Reshaping a minibinder against a Mariniradius PLAT domain-containing protein

The target is a PLAT domain-containing protein from Mariniradius, possibly just one domain of it: MLVLALFSCKRPANEQLQSETEVAKEDTTAFSLDSFTEFPEEVMGCSCYFGLDSAAFAQGQYEFVSDFGETAFVSINGEITKFTRVSREEVDSVTTKSRYENLDFWLSIQLIDGRALDYEVSRMTGKMTLGNKSGKEISVDLFGVCGC

The starting design is a helical minibinder of 71 residues: NDIEYALRAIRRAKFEIFRLIVQLRIQEYAARRNGDDGDDVDEMERELEELERMRRELKRAEKDLERRLRH

The site on the target draws on helical residues (Ser54, Ala55, Phe57, Ala58), strands (Tyr49, Tyr62, Arg115, Leu117, Asp118, Val121, Arg123, Phe143, Val145, Gly147) and loops (Phe39, Glu41, Met44, Gly45, Gly60, Cys148).

Every structure here, and every verdict on whether binding rises, falls or holds, comes from computation, not measurement. All mutations are in the binder, and each variant is built on and compared with the baseline, the best design so far. The starting design has no reliably predicted placement on the target, so its contacts are unknown.

Q: What does reversing a charge in the first helix, with p.Arg19Glu, do?

A: The modelled interaction gets weaker, and the mutation is dropped. The placement stays uncertain, so no contact explains this. The target is acidic overall, which might make losing this arginine costly.

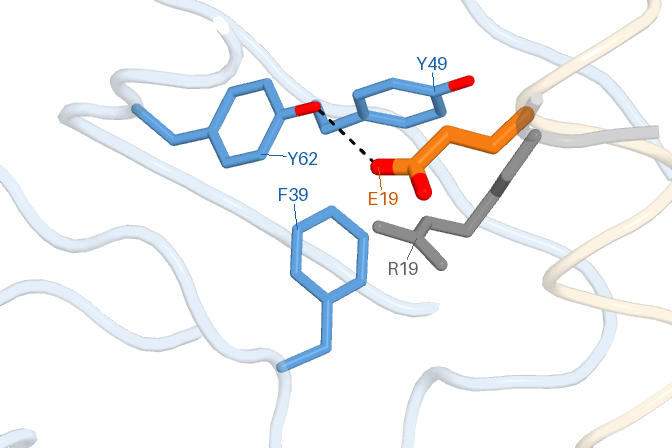
Close-up of p.Arg19Glu near target Phe39, Tyr49 and Tyr62, with the old side chain gray, the new one orange and target residues blue. Dashes in these pictures mark polar contacts in a single prediction; a bond that most other predictions lack is treated as absent in the text.

Q: What about more aromatic surface on that helix, through p.Arg12Phe and p.Phe18Trp?

A: Predicted binding is about the same, and neither is kept. Large rings can bury much surface when they meet a matching patch, but no dependable pose emerges here.

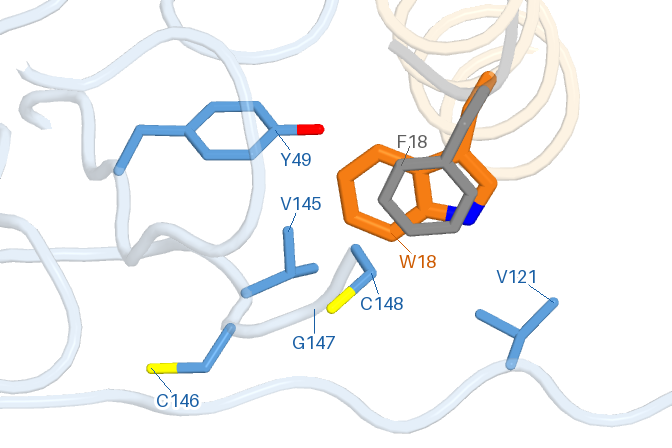
The p.Phe18Trp mutation near target Tyr49, Val121, Val145 and Cys148.

Q: How does the first helix respond to p.Phe15Pro with p.Gln27Ile?

A: This is a predicted loss, still without a settled pose, and both are discarded. Proline lacks the backbone NH that a helix uses for hydrogen bonding and may distort it, though the removal of the polar Gln27 could also matter.

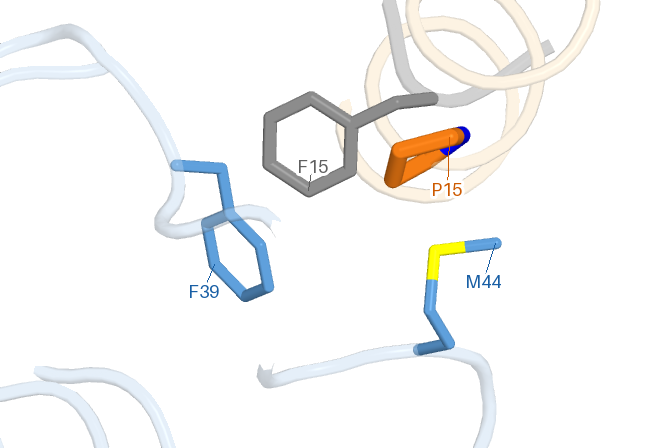
The p.Phe15Pro mutation near target Phe39 and Met44, with the old binder superimposed on the new pose.

Q: Suppose two neighbours become tyrosine, through p.Phe18Tyr and p.Arg19Tyr?

A: The pair is expected to reduce affinity and is set aside. There are no trustworthy contacts to consult. Both variants that remove Arg19 fare worse, which suggests the arginine is useful, although Tyr18 may contribute this time.

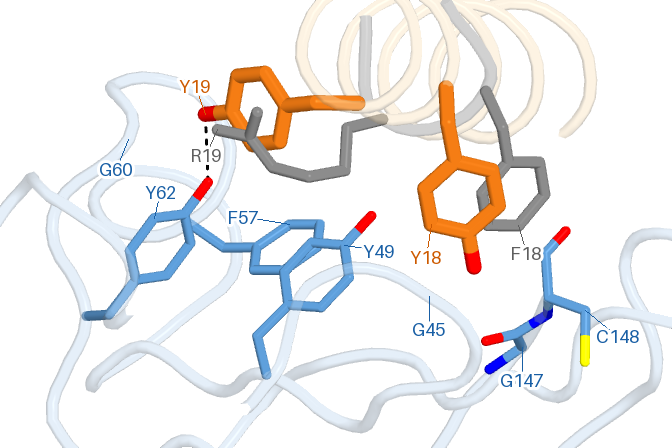
The p.Phe18Tyr and p.Arg19Tyr mutations near target Tyr49, Phe57, Tyr62 and Cys148.

Q: What follows from p.Gln23Val, a swap from polar to small and hydrophobic in the first helix?

A: The prediction hardly moves, and the baseline stands. Valine offers a compact nonpolar surface with no side-chain hydrogen bonds, and the binder's position remains unresolved.

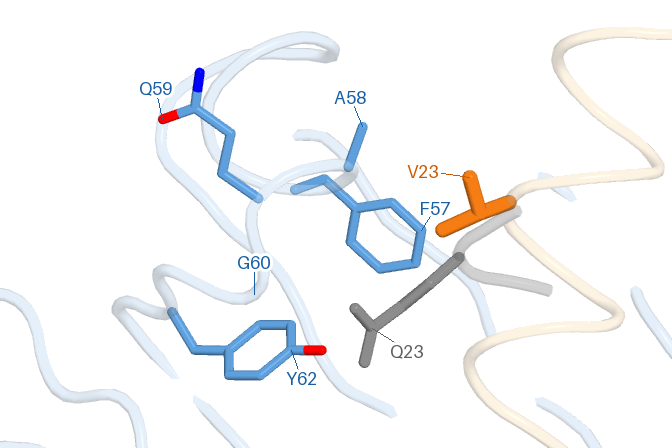
The p.Gln23Val mutation near target Phe57, Ala58 and Tyr62.

Q: And p.Phe15Ile with p.Arg25Lys, both in the first helix?

A: Modelled binding is essentially unchanged, so neither is retained. One mutation preserves hydrophobic character and the other positive charge, and together they leave the pose as doubtful as before.

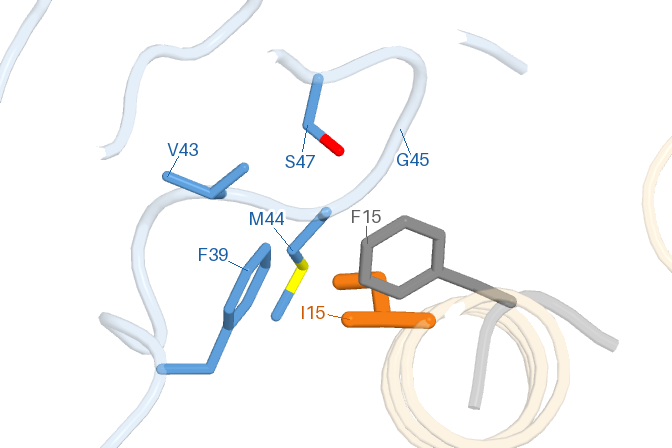
The p.Phe15Ile mutation near target Phe39, Met44 and Gly45.

Q: What happens when p.Gln23His in the first helix joins p.Arg55Glu in the second?

A: The modelled interaction gets stronger, and this becomes the baseline, now with a credible pose. His23 lies against target Phe57 and Tyr62, hydrogen bonding to Tyr62 and to the backbone of Phe57. A ring that both packs and hydrogen bonds plausibly suits this aromatic patch, offering a combination that glutamine and valine lack. Glu55 makes no lasting contact, but it could act indirectly, and the two mutations are not tested apart.

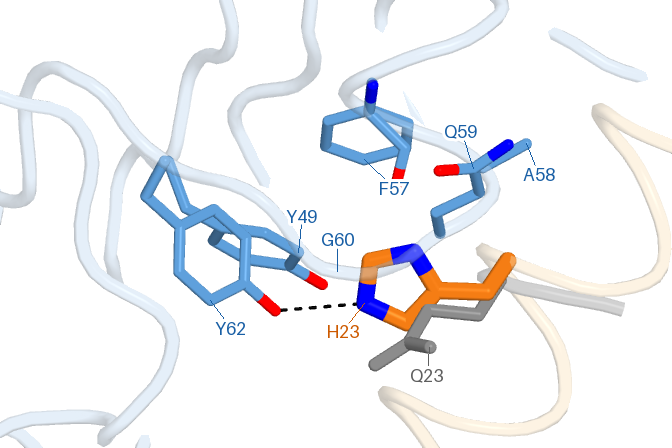
The p.Gln23His mutation near target Tyr49, Phe57, Ala58 and Tyr62.

Q: Ile21, in the first helix, has no stable contact with the target. What does p.Ile21Val do?

A: Predicted affinity holds level, and the baseline keeps isoleucine. Val21 does not engage the target either, which probably explains why one carbon fewer matters little. Elsewhere, binder Arg12 comes to rest on target Glu41, without evident benefit.

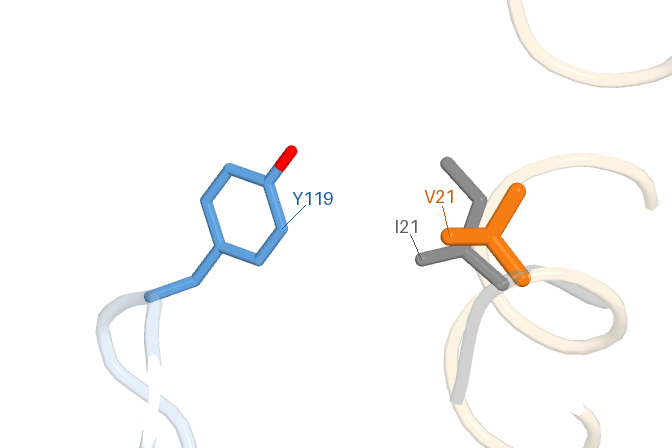
The p.Ile21Val mutation near target Tyr119.

Q: Ala30, further along that helix, also lacks a stable contact. What does p.Ala30Ile do?

A: It brings a predicted gain and is carried forward. Ile30 packs against Ser54 in the target's helix. The longer, branched side chain probably spans a gap that alanine's methyl group cannot, and as the only mutation it can take the credit.

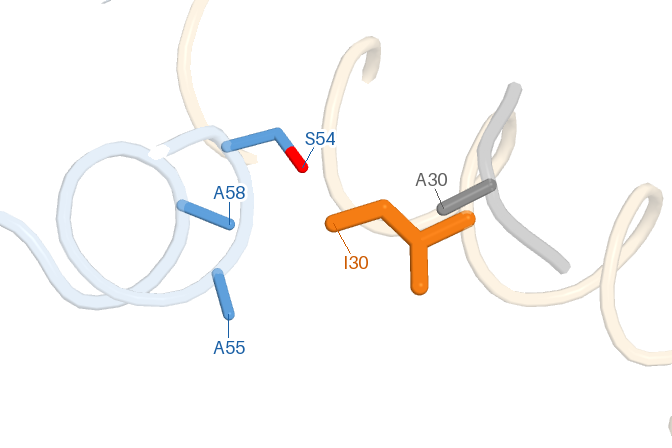
The p.Ala30Ile mutation near target Ser54, Ala55 and Ala58.

Q: In the first helix, Ile26 packs against target Phe57, Ala58, Leu117, Arg123 and Phe143, while Tyr29 only grazes Arg123. What comes of p.Ile26Thr with p.Tyr29Glu?

A: The variant scores above the baseline in the prediction and replaces it. Thr26 gives up target Leu117 and Phe143, stays against Phe57 and Ala58, and hydrogen bonds to Arg123. Glu29 forms salt bridges with target Arg115 and Arg123. Supplying these arginines with oxygen partners seems to outweigh the lost hydrophobic packing, though the share of each mutation is unknown.

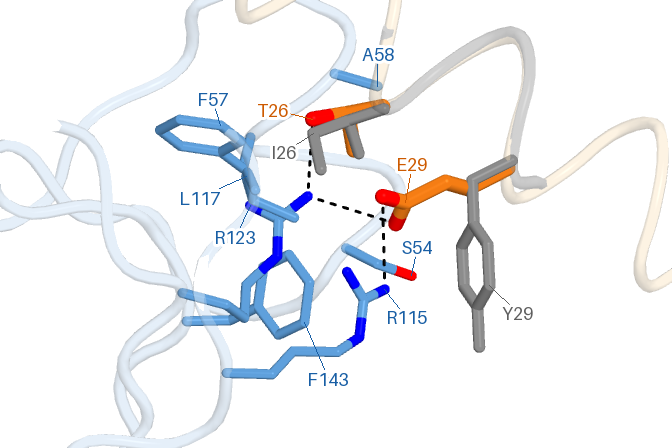
The p.Ile26Thr and p.Tyr29Glu mutations near target Phe57, Ala58, Arg115 and Arg123.

Q: On the same helix, Phe15 rests on target Phe39, Met44 and Gly45, and Val22 on target Phe57 and Val145. How do p.Phe15Asp and p.Val22Gln fare?

A: They are expected to enhance affinity, and both enter the baseline. Asp15 trades the ring's packing for a hydrogen bond to the backbone of target Gly45. An exposed loop backbone may suit a short polar partner. Gln22 keeps valine's neighbours, presumably using its methylene groups.

The surroundings adjust too. Binder His23 gains packing on target Ala58 but loses Tyr49 and its hydrogen bond to the Phe57 backbone. Binder Thr26 reaches target Ser54, and binder Arg12 loosens from target Met44. The gain cannot be assigned to any one of these changes.

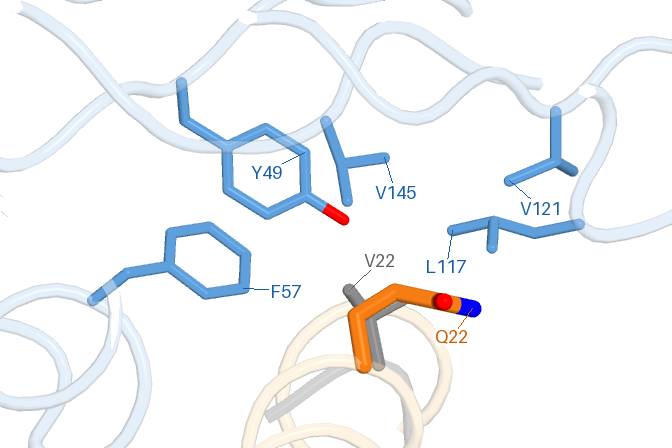
The p.Val22Gln mutation near target Tyr49, Phe57 and Val145.

Q: Neither Arg8 nor Glu16 of the first helix holds a steady contact. What is the effect of p.Arg8Tyr with p.Glu16Ala?

A: The modelled interaction gets much weaker, and both are rejected. The binder adopts a different pose, in which Tyr8 packs on target Phe39 and Met44 and hydrogen bonds to the Met44 backbone, while Ala16 brushes target Tyr49, Val121 and Val145. Replacing charges with less polar surface may favor a poorer arrangement, so new contacts alone are no evidence of progress.

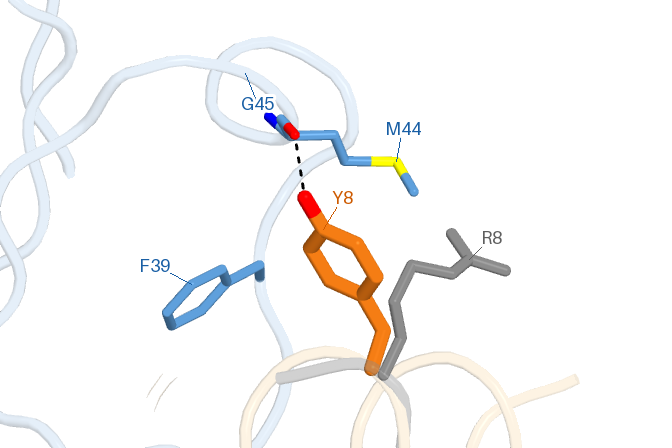
The p.Arg8Tyr mutation near target Phe39, Met44 and Gly45, with the old binder superimposed on the new pose.

Q: Arg12 lightly touches target Glu41 and Met44, and Leu69, in the second helix, has no regular partner on the target. What about p.Arg12Lys with p.Leu69Ile?

A: There is no clear predicted gain or loss, and the baseline stays. Lys12 forms a salt bridge with target Glu41, while Ile69 remains out of the interface. A salt bridge at an exposed edge competes with water and may add little.

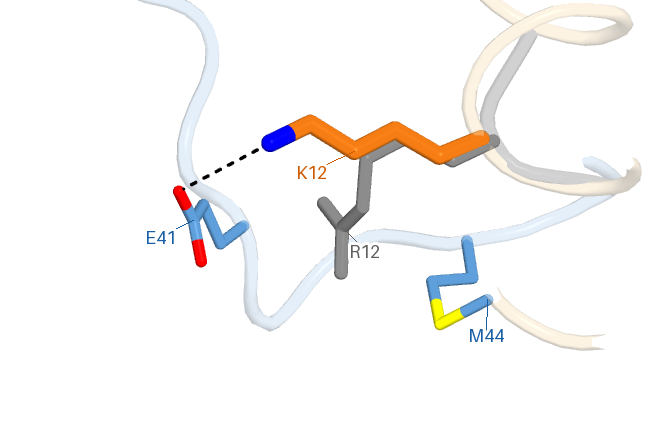
The p.Arg12Lys mutation near target Glu41 and Met44.

Q: The binder's own Met44, in the second helix, makes no persistent contact with the target. Does p.Met44Val matter?

A: Expected affinity is about the same, and methionine stays. Val44 is likewise clear of the target, so the interface probably does not sense the swap.

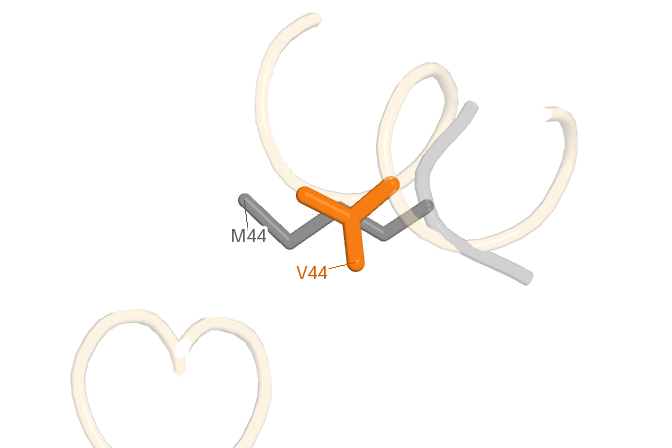
The p.Met44Val mutation, with no target residue near enough to draw.

Q: What if p.Arg12Lys, replacing that light touch on target Glu41 and Met44, comes with p.Arg32Thr, at a first-helix position with no steady contact?

A: The variant is roughly level with the baseline in the prediction and is not adopted. Lys12 again pairs with target Glu41, and Thr32 finds no partner. The charge at binder position 32 appears dispensable.

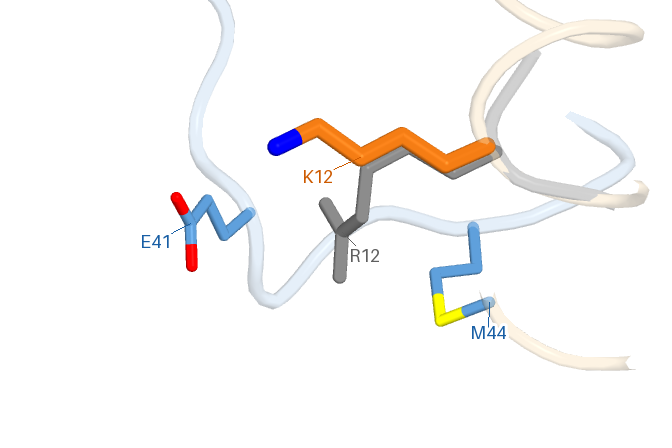
The p.Arg12Lys mutation beside target Glu41 and Met44.

Q: And p.Arg12Lys alone, with only arginine's faint contacts to target Glu41 and Met44 at stake?

A: Modelled binding is preserved, and the baseline keeps arginine. The salt bridge to target Glu41 forms once more. With the mutation isolated, it seems unlikely that its earlier companions were masking a benefit.

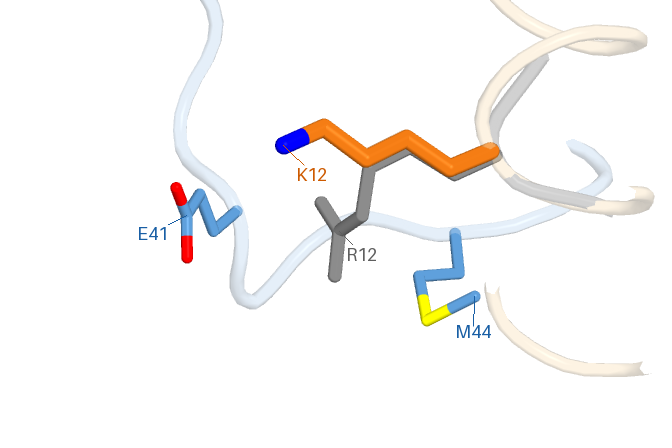
The lone p.Arg12Lys mutation near target Glu41 and Met44.

Q: Arg8 and Asn34, near opposite ends of the first helix, have no lasting target contacts. What do p.Arg8Tyr and p.Asn34Arg do together?

A: Predicted affinity stays about where it is, and neither is kept. Tyr8 leans on target Met44, and Arg34 does not engage. Since tyrosine is tolerated here, the earlier large loss more likely stems from p.Glu16Ala or its combination with Tyr8, though p.Glu16Ala is never tested alone.

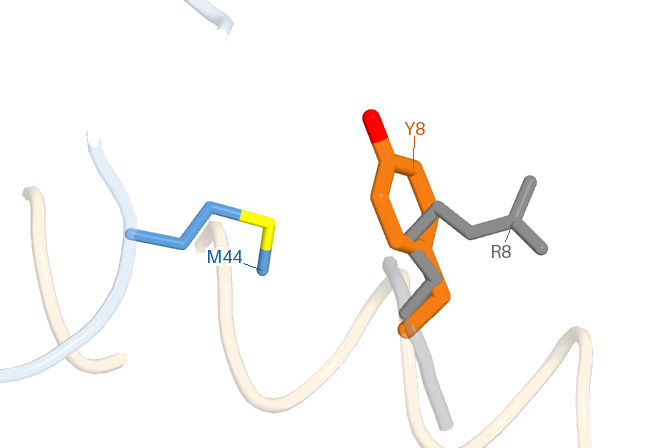
The p.Arg8Tyr mutation near target Met44.

The best design overall carries p.Phe15Asp, p.Val22Gln, p.Gln23His, p.Ile26Thr, p.Tyr29Glu, p.Ala30Ile and p.Arg55Glu. It scores far above the start in predicted binding, with a confidently modelled interface.

Its sequence is: NDIEYALRAIRRAKDEIFRLIQHLRTQEEIARRNGDDGDDVDEMERELEELERMERELKRAEKDLERRLRH

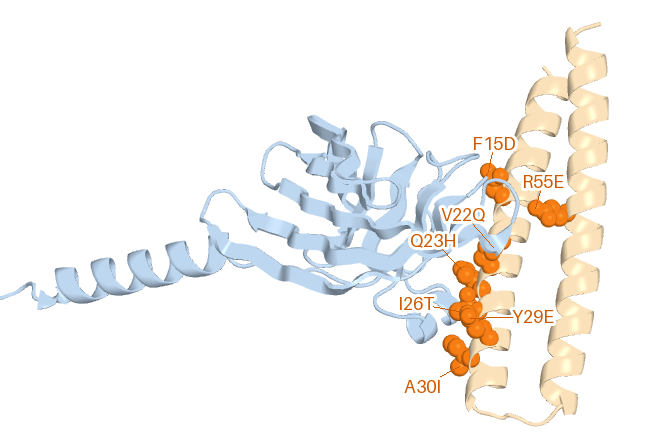
The whole final complex, with the target pale blue, the binder pale orange and the side chains that differ from the start as orange spheres.

What does this target want from a binder? The predictions favor one helical face that mixes packing with well-placed polar groups. At its centre, a ring capable of hydrogen bonding, binder His23, packs on target Phe57, Ala58 and Gly60 and bonds to Tyr62. Beside it, binder Gln22 lies along target Phe57 and Val145.

Toward one end, they favor a small hydroxyl side chain at binder position 26 for target Arg123, an acid at 29 for target Arg115 and Arg123, and a branched hydrophobic residue at 30 against target Ser54. The original Gln27 packs on target Ala58 and hydrogen bonds to its backbone. Toward the other end, binder Asp15 bonds to the backbone of target Gly45, the aromatic Phe18 covers target Val121 and Cys148, and the long Arg19 lies on target Phe39 and Tyr49. Of the retained mutations, only p.Ala30Ile is tested alone.

The predictions argue against replacing binder Arg19 with glutamate and, less directly, against tyrosines at 18 and 19, proline at 15 with isoleucine at 27, and alanine at 16 alongside tyrosine at 8. They show little reward for a peripheral salt bridge to target Glu41 or for conservative swaps away from the interface.